The nanobody covers a surface of a Staphylococcus DUF1798 family protein made of two helical stretches and their neighboring loops, where acidic side chains lie among valines and aromatic rings.

Target sequence: MYNDMIAVNQAIQQRFQLAKQGHTFNFETEIKPFVAKVDALVSSFKQQFHIVTSYPYFNSHKFNRFIQLIEEVSVECHYKNTSIKVFNDKIKVITHDLNYLKQMSEQKNV

Starting nanobody: EVQLLESGGGLVQPGGSLRLSCAASGFTVYDSSMSWVRQAPGKGPEWVSGILRNQDITYYADSVKGRFTISRDNSKNTLYLQMNSLRAEDTAVYYCAKHKGYYGFDGNFEYRGQGTLVTVSS

The two are predicted to dock like this:
């Protein structure tokens, strides 16, 4: 689960680089299918609510914010007029949280 | 309480233009992901256009891209759809919709208005 989410986070950043270079993504063949894949991963993550919110420093507010940020960047990465600073700040938070969650999921009895 | 009130529909000739308005109350349009959805006679709902919350990013179904423009006026808490180069297949009831999630192109919505009828006929 977390390895797939890390890969999606990398794909999101790659799409944003293309968008900033002037690439225009086709809505029906590129944007919708990509966002649907992200939504499937997010849906699987949501099933982990009780486990994840039991981790130190990862309460329900942080859980909901993590989901919100991923959903936002999964769409925003396709558009040239997305703010670079705002997008990169969201990616920094997402990347930090994914590293933490992967670490916690790999620990036994934490 | 959430309310959405669409207006601006009517009869127009092919190639013509209309501007739809959606006055919102009970929530802030800027803080919500909003869209226009249409339903032609005898058909299911079709998502038309959306605007992302807290962003100036707009997106469109391929069938309307280049002809329709979604916008909002935050001072009036109002969503707009400018429709140009109208075609007979654009005939439908148009609904303003507030989405549960960040985007709405799958047609899932939390609230919608009563709709405004657009008829494109010669």
């Amino acid at each position: 689960m977390y390895n797939d989410m890390i890969a999606v986070n990398q794909a999101i950043q790659q799409r944003f680089q293309l968008a900033k270079q002037g690439h225009t993504f086709n809505f029906e063949t590129e944007i919708k299918p990509f966002v649907a894949k992200v939504d499937a991963l997010v849906s699987s993550f949501k099933q982990q609510f009780h486990i994840v919110t039991s981790y130190p420093y990862f309460n329900s507010h942080k859980f909901n914010r993590f989901i919100q940020l991923i959903e936002e960047v999964s769409v925003e990465c396709h558009y040239k007029n997305t703010s670079i600073k705002v997008f990169n700040d969201k990616i920094k938070v997402i990347t930090h949280d994914l590293n933490y969650l992967k670490q916690m999921s790999e620990q036994k009895n934490v | 309480e959430v309310q959405l009130l669409e207006s601006g529909g009517g009869l127009v000739q092919p190639g013509g233009s209309l501007r739809l308005s959606c006055a919102a109350s009970g929530f802030t349009v800027y803080d919500s992901s909003m869209s226009w959805v249409r339903q032609a006679p005898g058909k299911g709902p079709e998502w038309v256009s959306g605007i992302l919350r807290n962003q100036d990013i707009t997106y469109y179904a391929d069938s309307v891209k280049g002809r329709f423009t979604i916008s909002r006026d935050n001072s009036k808490n109002t969503l707009y759809l400018q429709m140009n180069s109208l075609r007979a297949e654009d005939t439908a009831v148009y609904y303003c919709a507030k989405h549960k999630g960040y985007y709405g192109f799958d047609g899932n919505f939390e609230y919608r208005g009563q709709g405004t009828l657009v008829t494109v006929s010669s």

Residues are numbered sequentially along each chain, not by an antibody scheme, and every change is made in the binder. All structures and outcomes come from comparing computer predictions, and none is measured.

The binder starts by meeting the target with its CDR2 and CDR3 loops, while its framework residues W47 and D62 rest against target F27 and E28, respectively.

## Design 1: Q55T/Y103R/D106T

In CDR2, Q55 hydrogen-bonds to target E76. In CDR3, Y103 lies against target V35, D39 and V75 and hydrogen-bonds to D39, while D106 has no steady partner. Changing all three reduces predicted binding. The model cannot place the binder reliably. Losing the tyrosine ring is a plausible cause, but the changes cannot be separated.

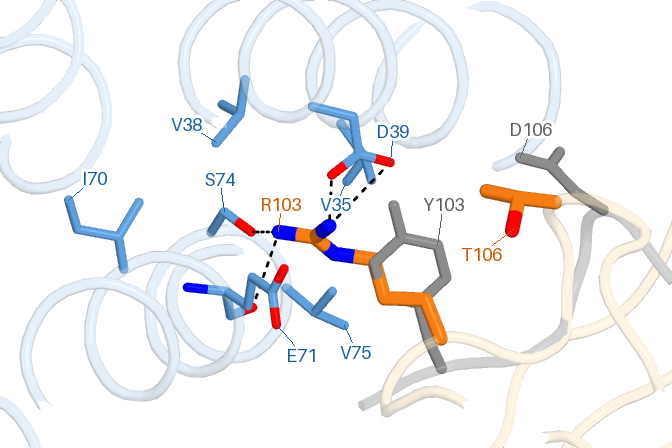
Y103R and D106T, with target V35, D39 and V75; old side chains are gray, new ones orange and target residues blue. These views use one predicted model apiece and draw its polar contacts as dashes; the text goes by what most predictions agree on, which may be fewer bonds.

## Design 2: Y102K

Y102, in CDR3 of the starting binder, contacts target E72, V75 and E76, with a hydrogen bond to E76. Lysine is predicted to impair binding, and no dependable binding geometry emerges. A positive charge apparently cannot replace the ring, even beside glutamates.

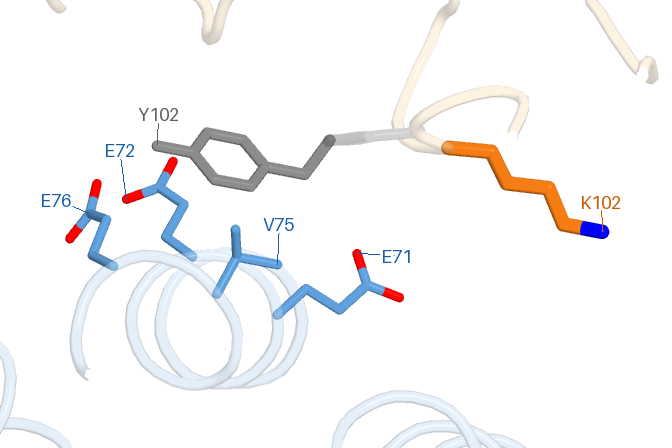
Y102K laid onto the earlier pose, near target E72, V75 and E76.

## Design 3: Y102W

Tryptophan now replaces the same tyrosine beside target E72, V75 and E76. The result is a predicted loss, so the starting binder stays. Placement is again uncertain, and the site may need tyrosine's particular size or shape.

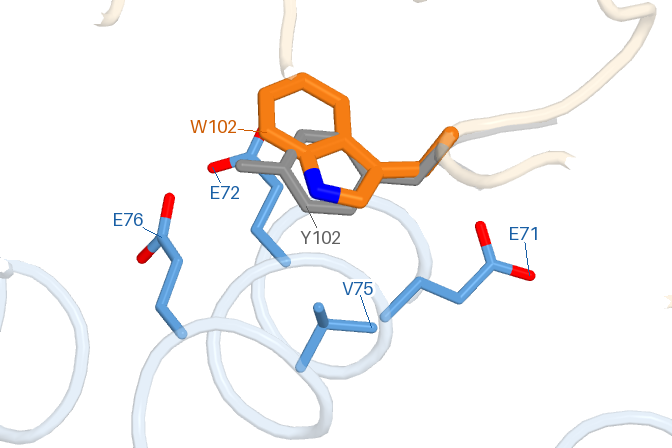
Y102W beside target E71, E72, V75 and E76.

## Design 4: Y59F

Y59 in CDR2 rests on target Y79, and phenylalanine removes only its hydroxyl. Predicted binding is improved, making this the best design so far. F59 meets target F27 and V75 instead, a nonpolar patch that probably suits the bare ring. Among other adjustments, binder R53 switches its salt bridge from target E72 to E71, and binder Y102 loses its hydrogen bond.

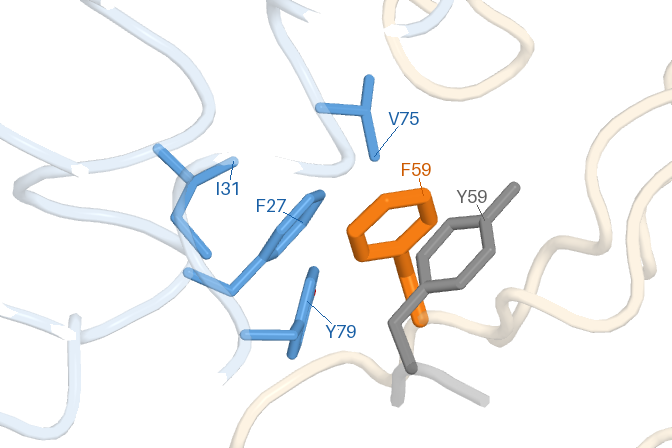
Y59F among target F27, V75 and Y79.

## Design 5: F105W

With Y59F carried forward, tryptophan replaces F105 in CDR3, which contacts target F27, K32 and V35 and forms a backbone hydrogen bond with K32. Predicted binding is essentially unchanged, and F105 stays. W105 touches the same residues without the hydrogen bond, suggesting room for a larger ring.

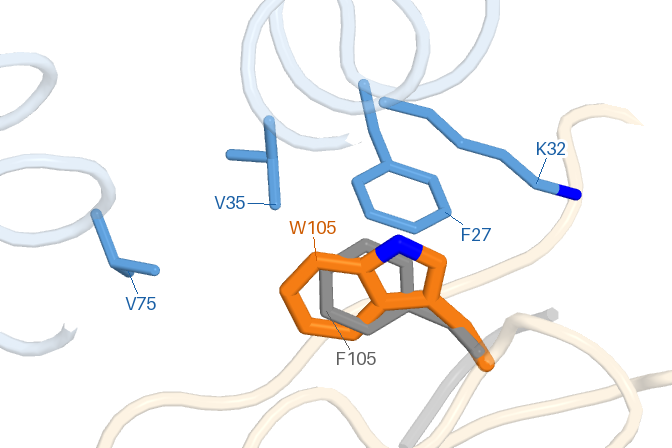
F105W with target F27, K32 and V35.

## Design 6: F105Q

Glutamine puts a polar amide where F105 meets target F27, K32 and V35. By the model, this design is much less likely to bind. It finds no reliable position, perhaps because an amide covers these largely nonpolar surfaces poorly.

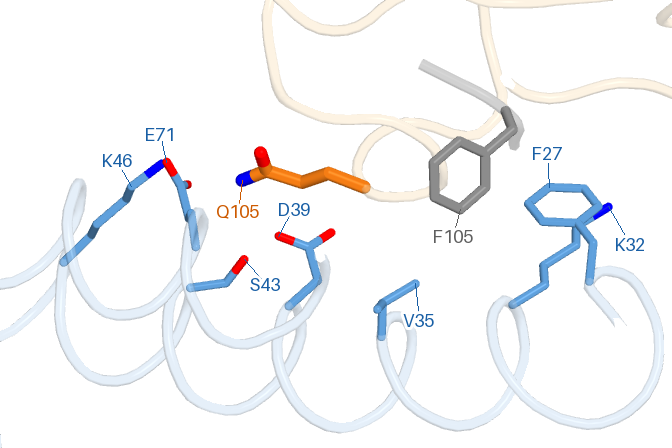
F105Q laid onto the earlier pose, near target F27, K32 and V35.

## Design 7: Q55Y/Y102L/F105M

These changes replace Q55, hydrogen-bonded to target E76; Y102, now against target E71, E72 and V75; and F105, against target F27, K32 and V35. A large predicted loss follows, leaving the new contacts uncertain. Removing two aromatic rings from CDR3 may be responsible, though no change is isolated.

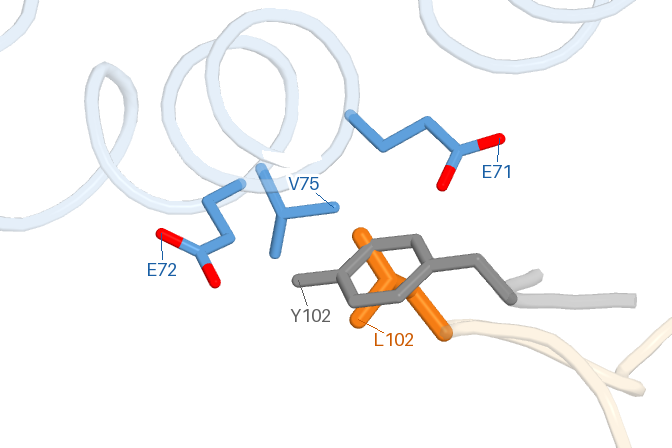
Y102L near target E71, E72 and V75.

## Design 8: F105G

Glycine removes the side chain with which F105 covers target F27, K32 and V35. Predicted binding is greatly reduced, and the model settles on no trustworthy complex. As with glutamine, the likely problem is lost hydrophobic contact, and glycine may also loosen the loop.

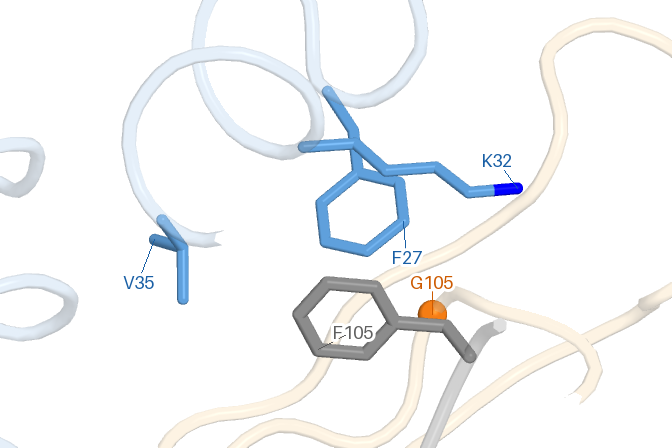
F105G beside target F27, K32 and V35.

## Design 9: F59M/G104P/F105W

F59 contacts target F27 and V75, G104 in CDR3 has no steady partner, and F105 covers target F27, K32 and V35. Together the changes give a predicted gain, and this becomes the best design so far.

M59 keeps contact with target F27, W105 adds target V75 to its neighbors, and P104 makes no lasting contact. Hydrogen bonds form from binder Y102 to target E76 and from binder D62 to target N26, while the salt bridge to target E71 is among the contacts lost. Proline may stiffen the loop, and flexible methionine may accommodate the larger ring. Since F105W alone is neutral, the gain seems to need at least one of its companions.

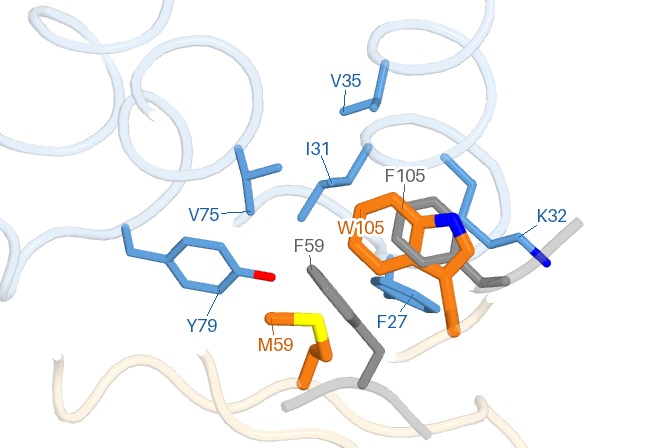
F105W and F59M with target F27, K32, V35 and V75.

## Design 10: Y102H

In this new background, Y102 lies along target E71, E72 and V75 and hydrogen-bonds to E76. Histidine reduces predicted binding. It keeps target E72 and V75 but loses E71 and the hydrogen bond, probably because it has a shorter reach.

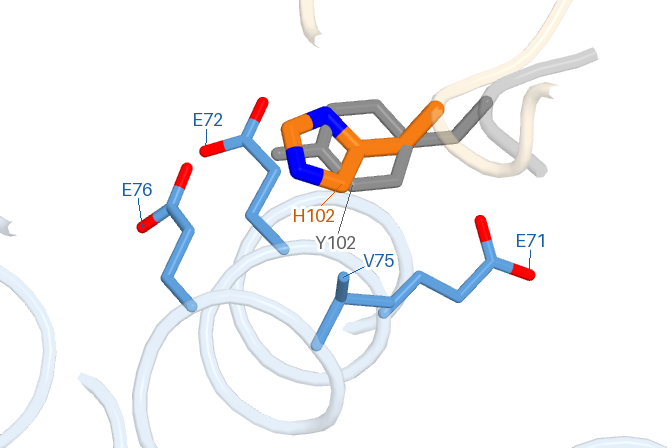
Y102H with target E71, E72, V75 and E76.

## Design 11: M59Y

M59, which touches target F27, reverts to the original tyrosine. The predicted loss is large. Y59 keeps that contact and adds a hydrogen bond to target Y79, but binder D62 loses target N26 and E28, and binder Y102 loses its bond to target E76. A rigid, hydroxyl-tipped ring seems to fit poorly here, consistent with design 4.

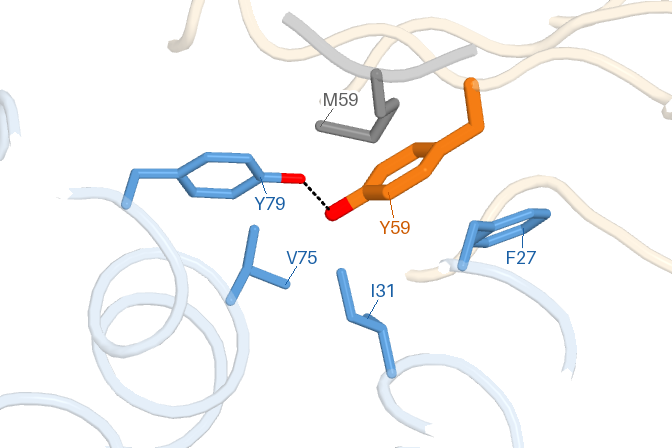
M59Y among target F27, V75 and Y79.

## Design 12: I57T

I57 in CDR2 leans on target Y79. With the smaller, more polar threonine, the design is less likely to bind, by the model. T57 still touches target Y79, but binder Y102 loses its hydrogen bond. Isoleucine's larger nonpolar surface may seat the binder better.

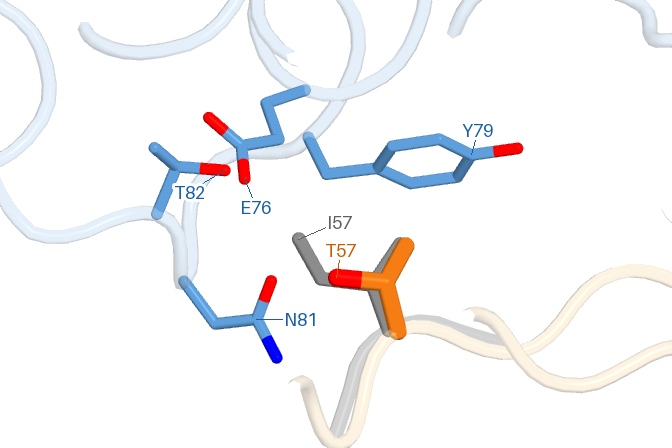
I57T near target E76, Y79 and T82.

## Design 13: Q55V

Q55 touches and hydrogen-bonds to target E76, and valine removes its amide. The change is predicted to improve binding and joins the best design so far. V55 only grazes target E76, so the contacts do not explain the gain. A modelled hydrogen bond is evidently not always worth keeping.

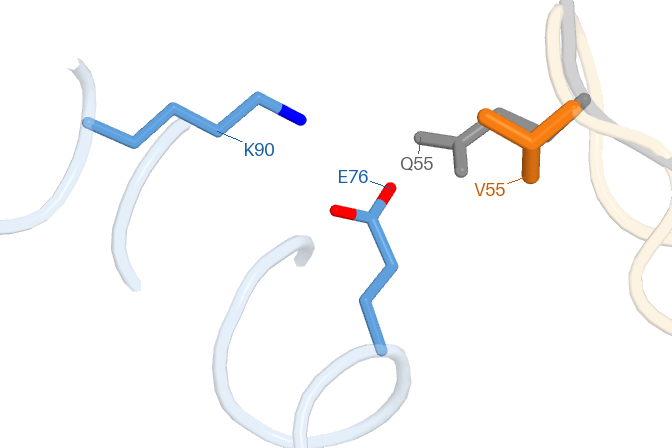
Q55V with target E76 and K90.

## Design 14: L52S

L52 in CDR2 sits against target V75. Serine sharply reduces predicted binding. S52 hardly reaches the valine, and a backbone hydrogen bond between binder D62 and target E28 disappears. Leucine probably supplies hydrophobic cover that a small polar residue cannot.

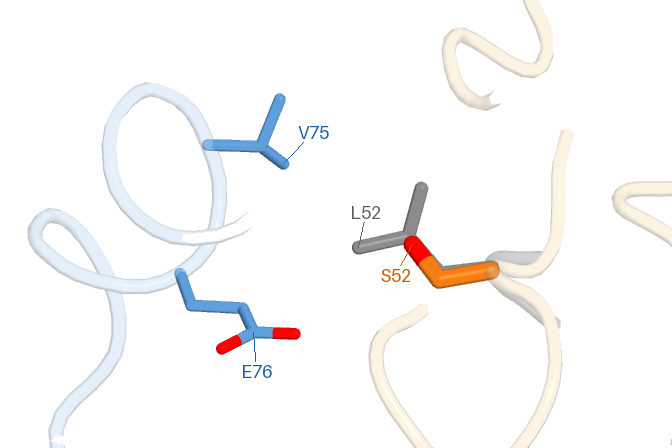
L52S beside target V75 and E76.

## Design 15: D106T

D106 in CDR3 has no consistent contact with the target. Threonine leaves predicted binding about the same and is not kept. It finds no partner either, which suggests that the loss in design 1 comes from the other changes, although the background differs.

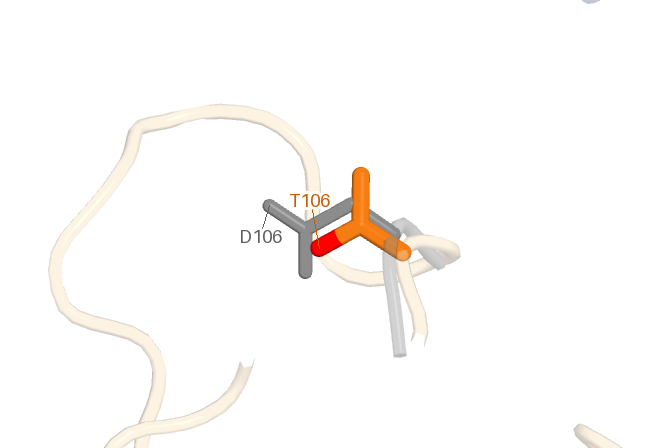
D106T, with no target residue close enough to draw.

## Design 16: R53H

R53 in CDR2 forms a salt bridge with target E72. Histidine is predicted to impair binding severely. H53 makes only glancing contact with that glutamate, and binder D62 loses its backbone hydrogen bond to target E28. Shorter and mostly uncharged, histidine is probably a poor partner for this acidic patch.

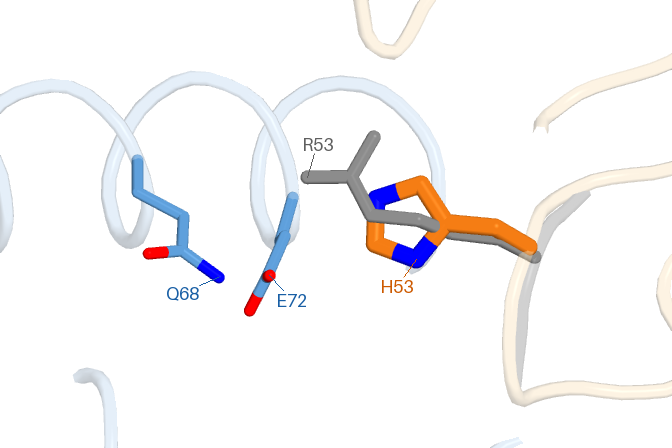
R53H near target Q68 and E72.

## Design 17: D56L

D56 in CDR2 makes a backbone hydrogen bond with target N81. With leucine, predicted binding is much the same, and aspartate stays. The bond persists, apparently needing no particular help from the carboxylate.

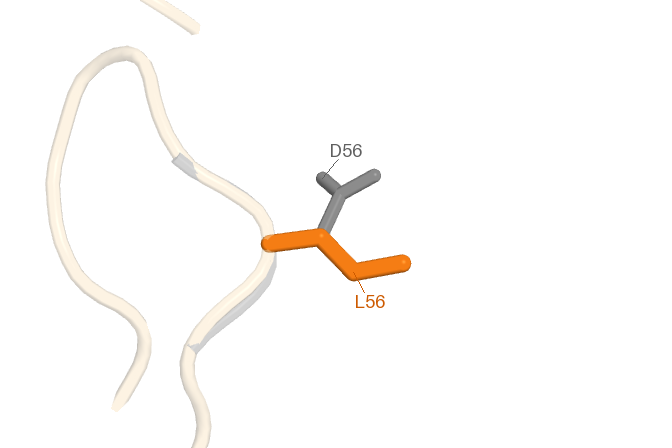
D56L, with no target residue within drawing range.

## Design 18: L52W/D56E/I57L

Within CDR2, L52 contacts target V75, D56 bonds to target N81, and I57 touches target E76 and Y79. Changing them together brings a large predicted loss. The binder shifts: W52 and L57 both reach target F27, while binder W47 loses it, E56 loses target N81 and D62 loses target E28. New bonds, including a salt bridge from binder K65 to target E28, do not compensate. Tryptophan's bulk may force the shift, but its effect is not isolated.

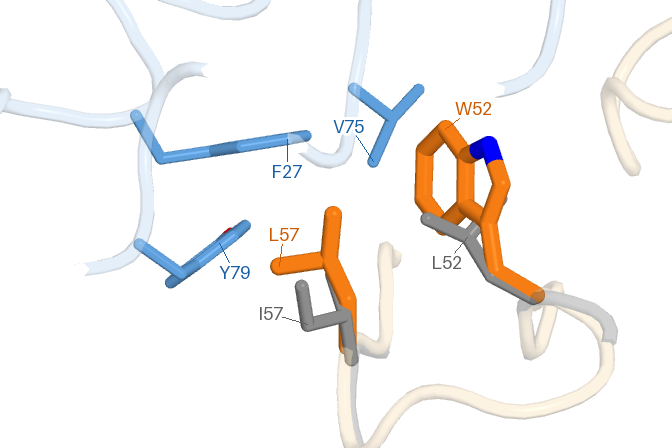
I57L and L52W near target F27, V75 and Y79, with the old binder laid onto the new pose.

## Design 19: D56K

Lysine reverses the charge of D56, which has the backbone hydrogen bond with target N81. Predicted binding is effectively unchanged, and the change is not adopted. The bond again survives, so charge seems to matter little here.

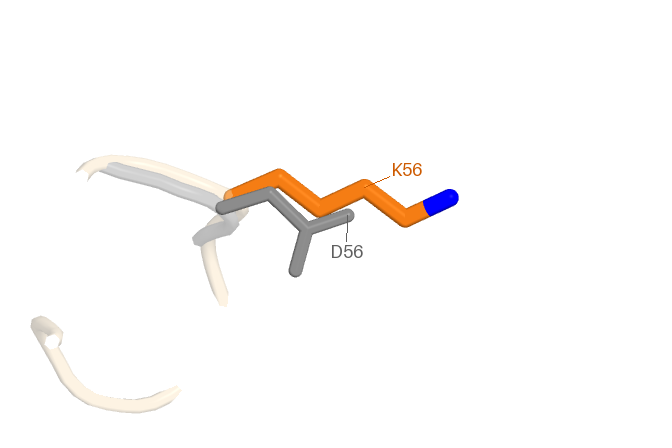
D56K, with no target residue near enough to show.

## What the predictions favor

The best design overall is design 13, which carries Q55V/Y59M/G104P/F105W. Its modelled interface is confident, and its predicted binding is greatly improved over the start.

Final nanobody: EVQLLESGGGLVQPGGSLRLSCAASGFTVYDSSMSWVRQAPGKGPEWVSGILRNVDITMYADSVKGRFTISRDNSKNTLYLQMNSLRAEDTAVYYCAKHKGYYPWDGNFEYRGQGTLVTVSS

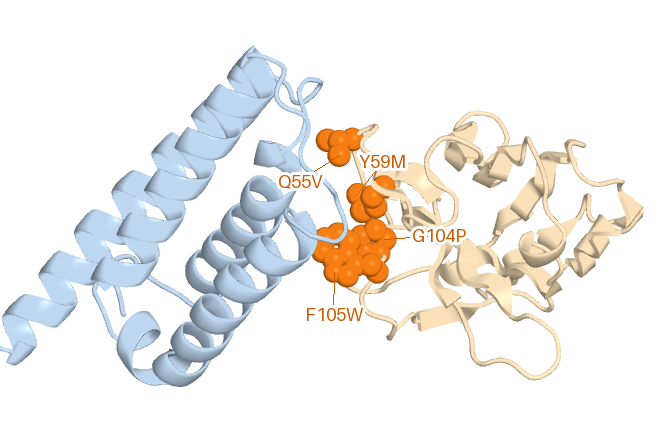
The final complex, with the target pale blue, the binder pale orange and side chains that differ from the start as orange spheres.

The predictions favor hydrophobic cover over target F27, V35, V75 and Y79. On the binder, this means a large aromatic residue at 105, leucine at 52, isoleucine at 57, and methionine or phenylalanine rather than tyrosine at 59. Binder W47 and Y103 complete the cover, though neither is tested alone, and P104 is favored as part of a combination with M59 and W105.

Along the target's acidic edge, the model prefers binder R53, for its salt bridge to target E72, and binder Y102, whose ring lies against the helix while it hydrogen-bonds to target E76. Valine is favored over glutamine at binder position 55, while 56 and 106 tolerate the single changes tried.

The changes to avoid, by these predictions, are small or polar replacements at binder positions 52, 57 and 105, histidine at 53, and lysine, histidine or tryptophan at 102. Extra bulk at 52 is also suspect, as is any new hydrogen bond that comes at the cost of the surrounding fit.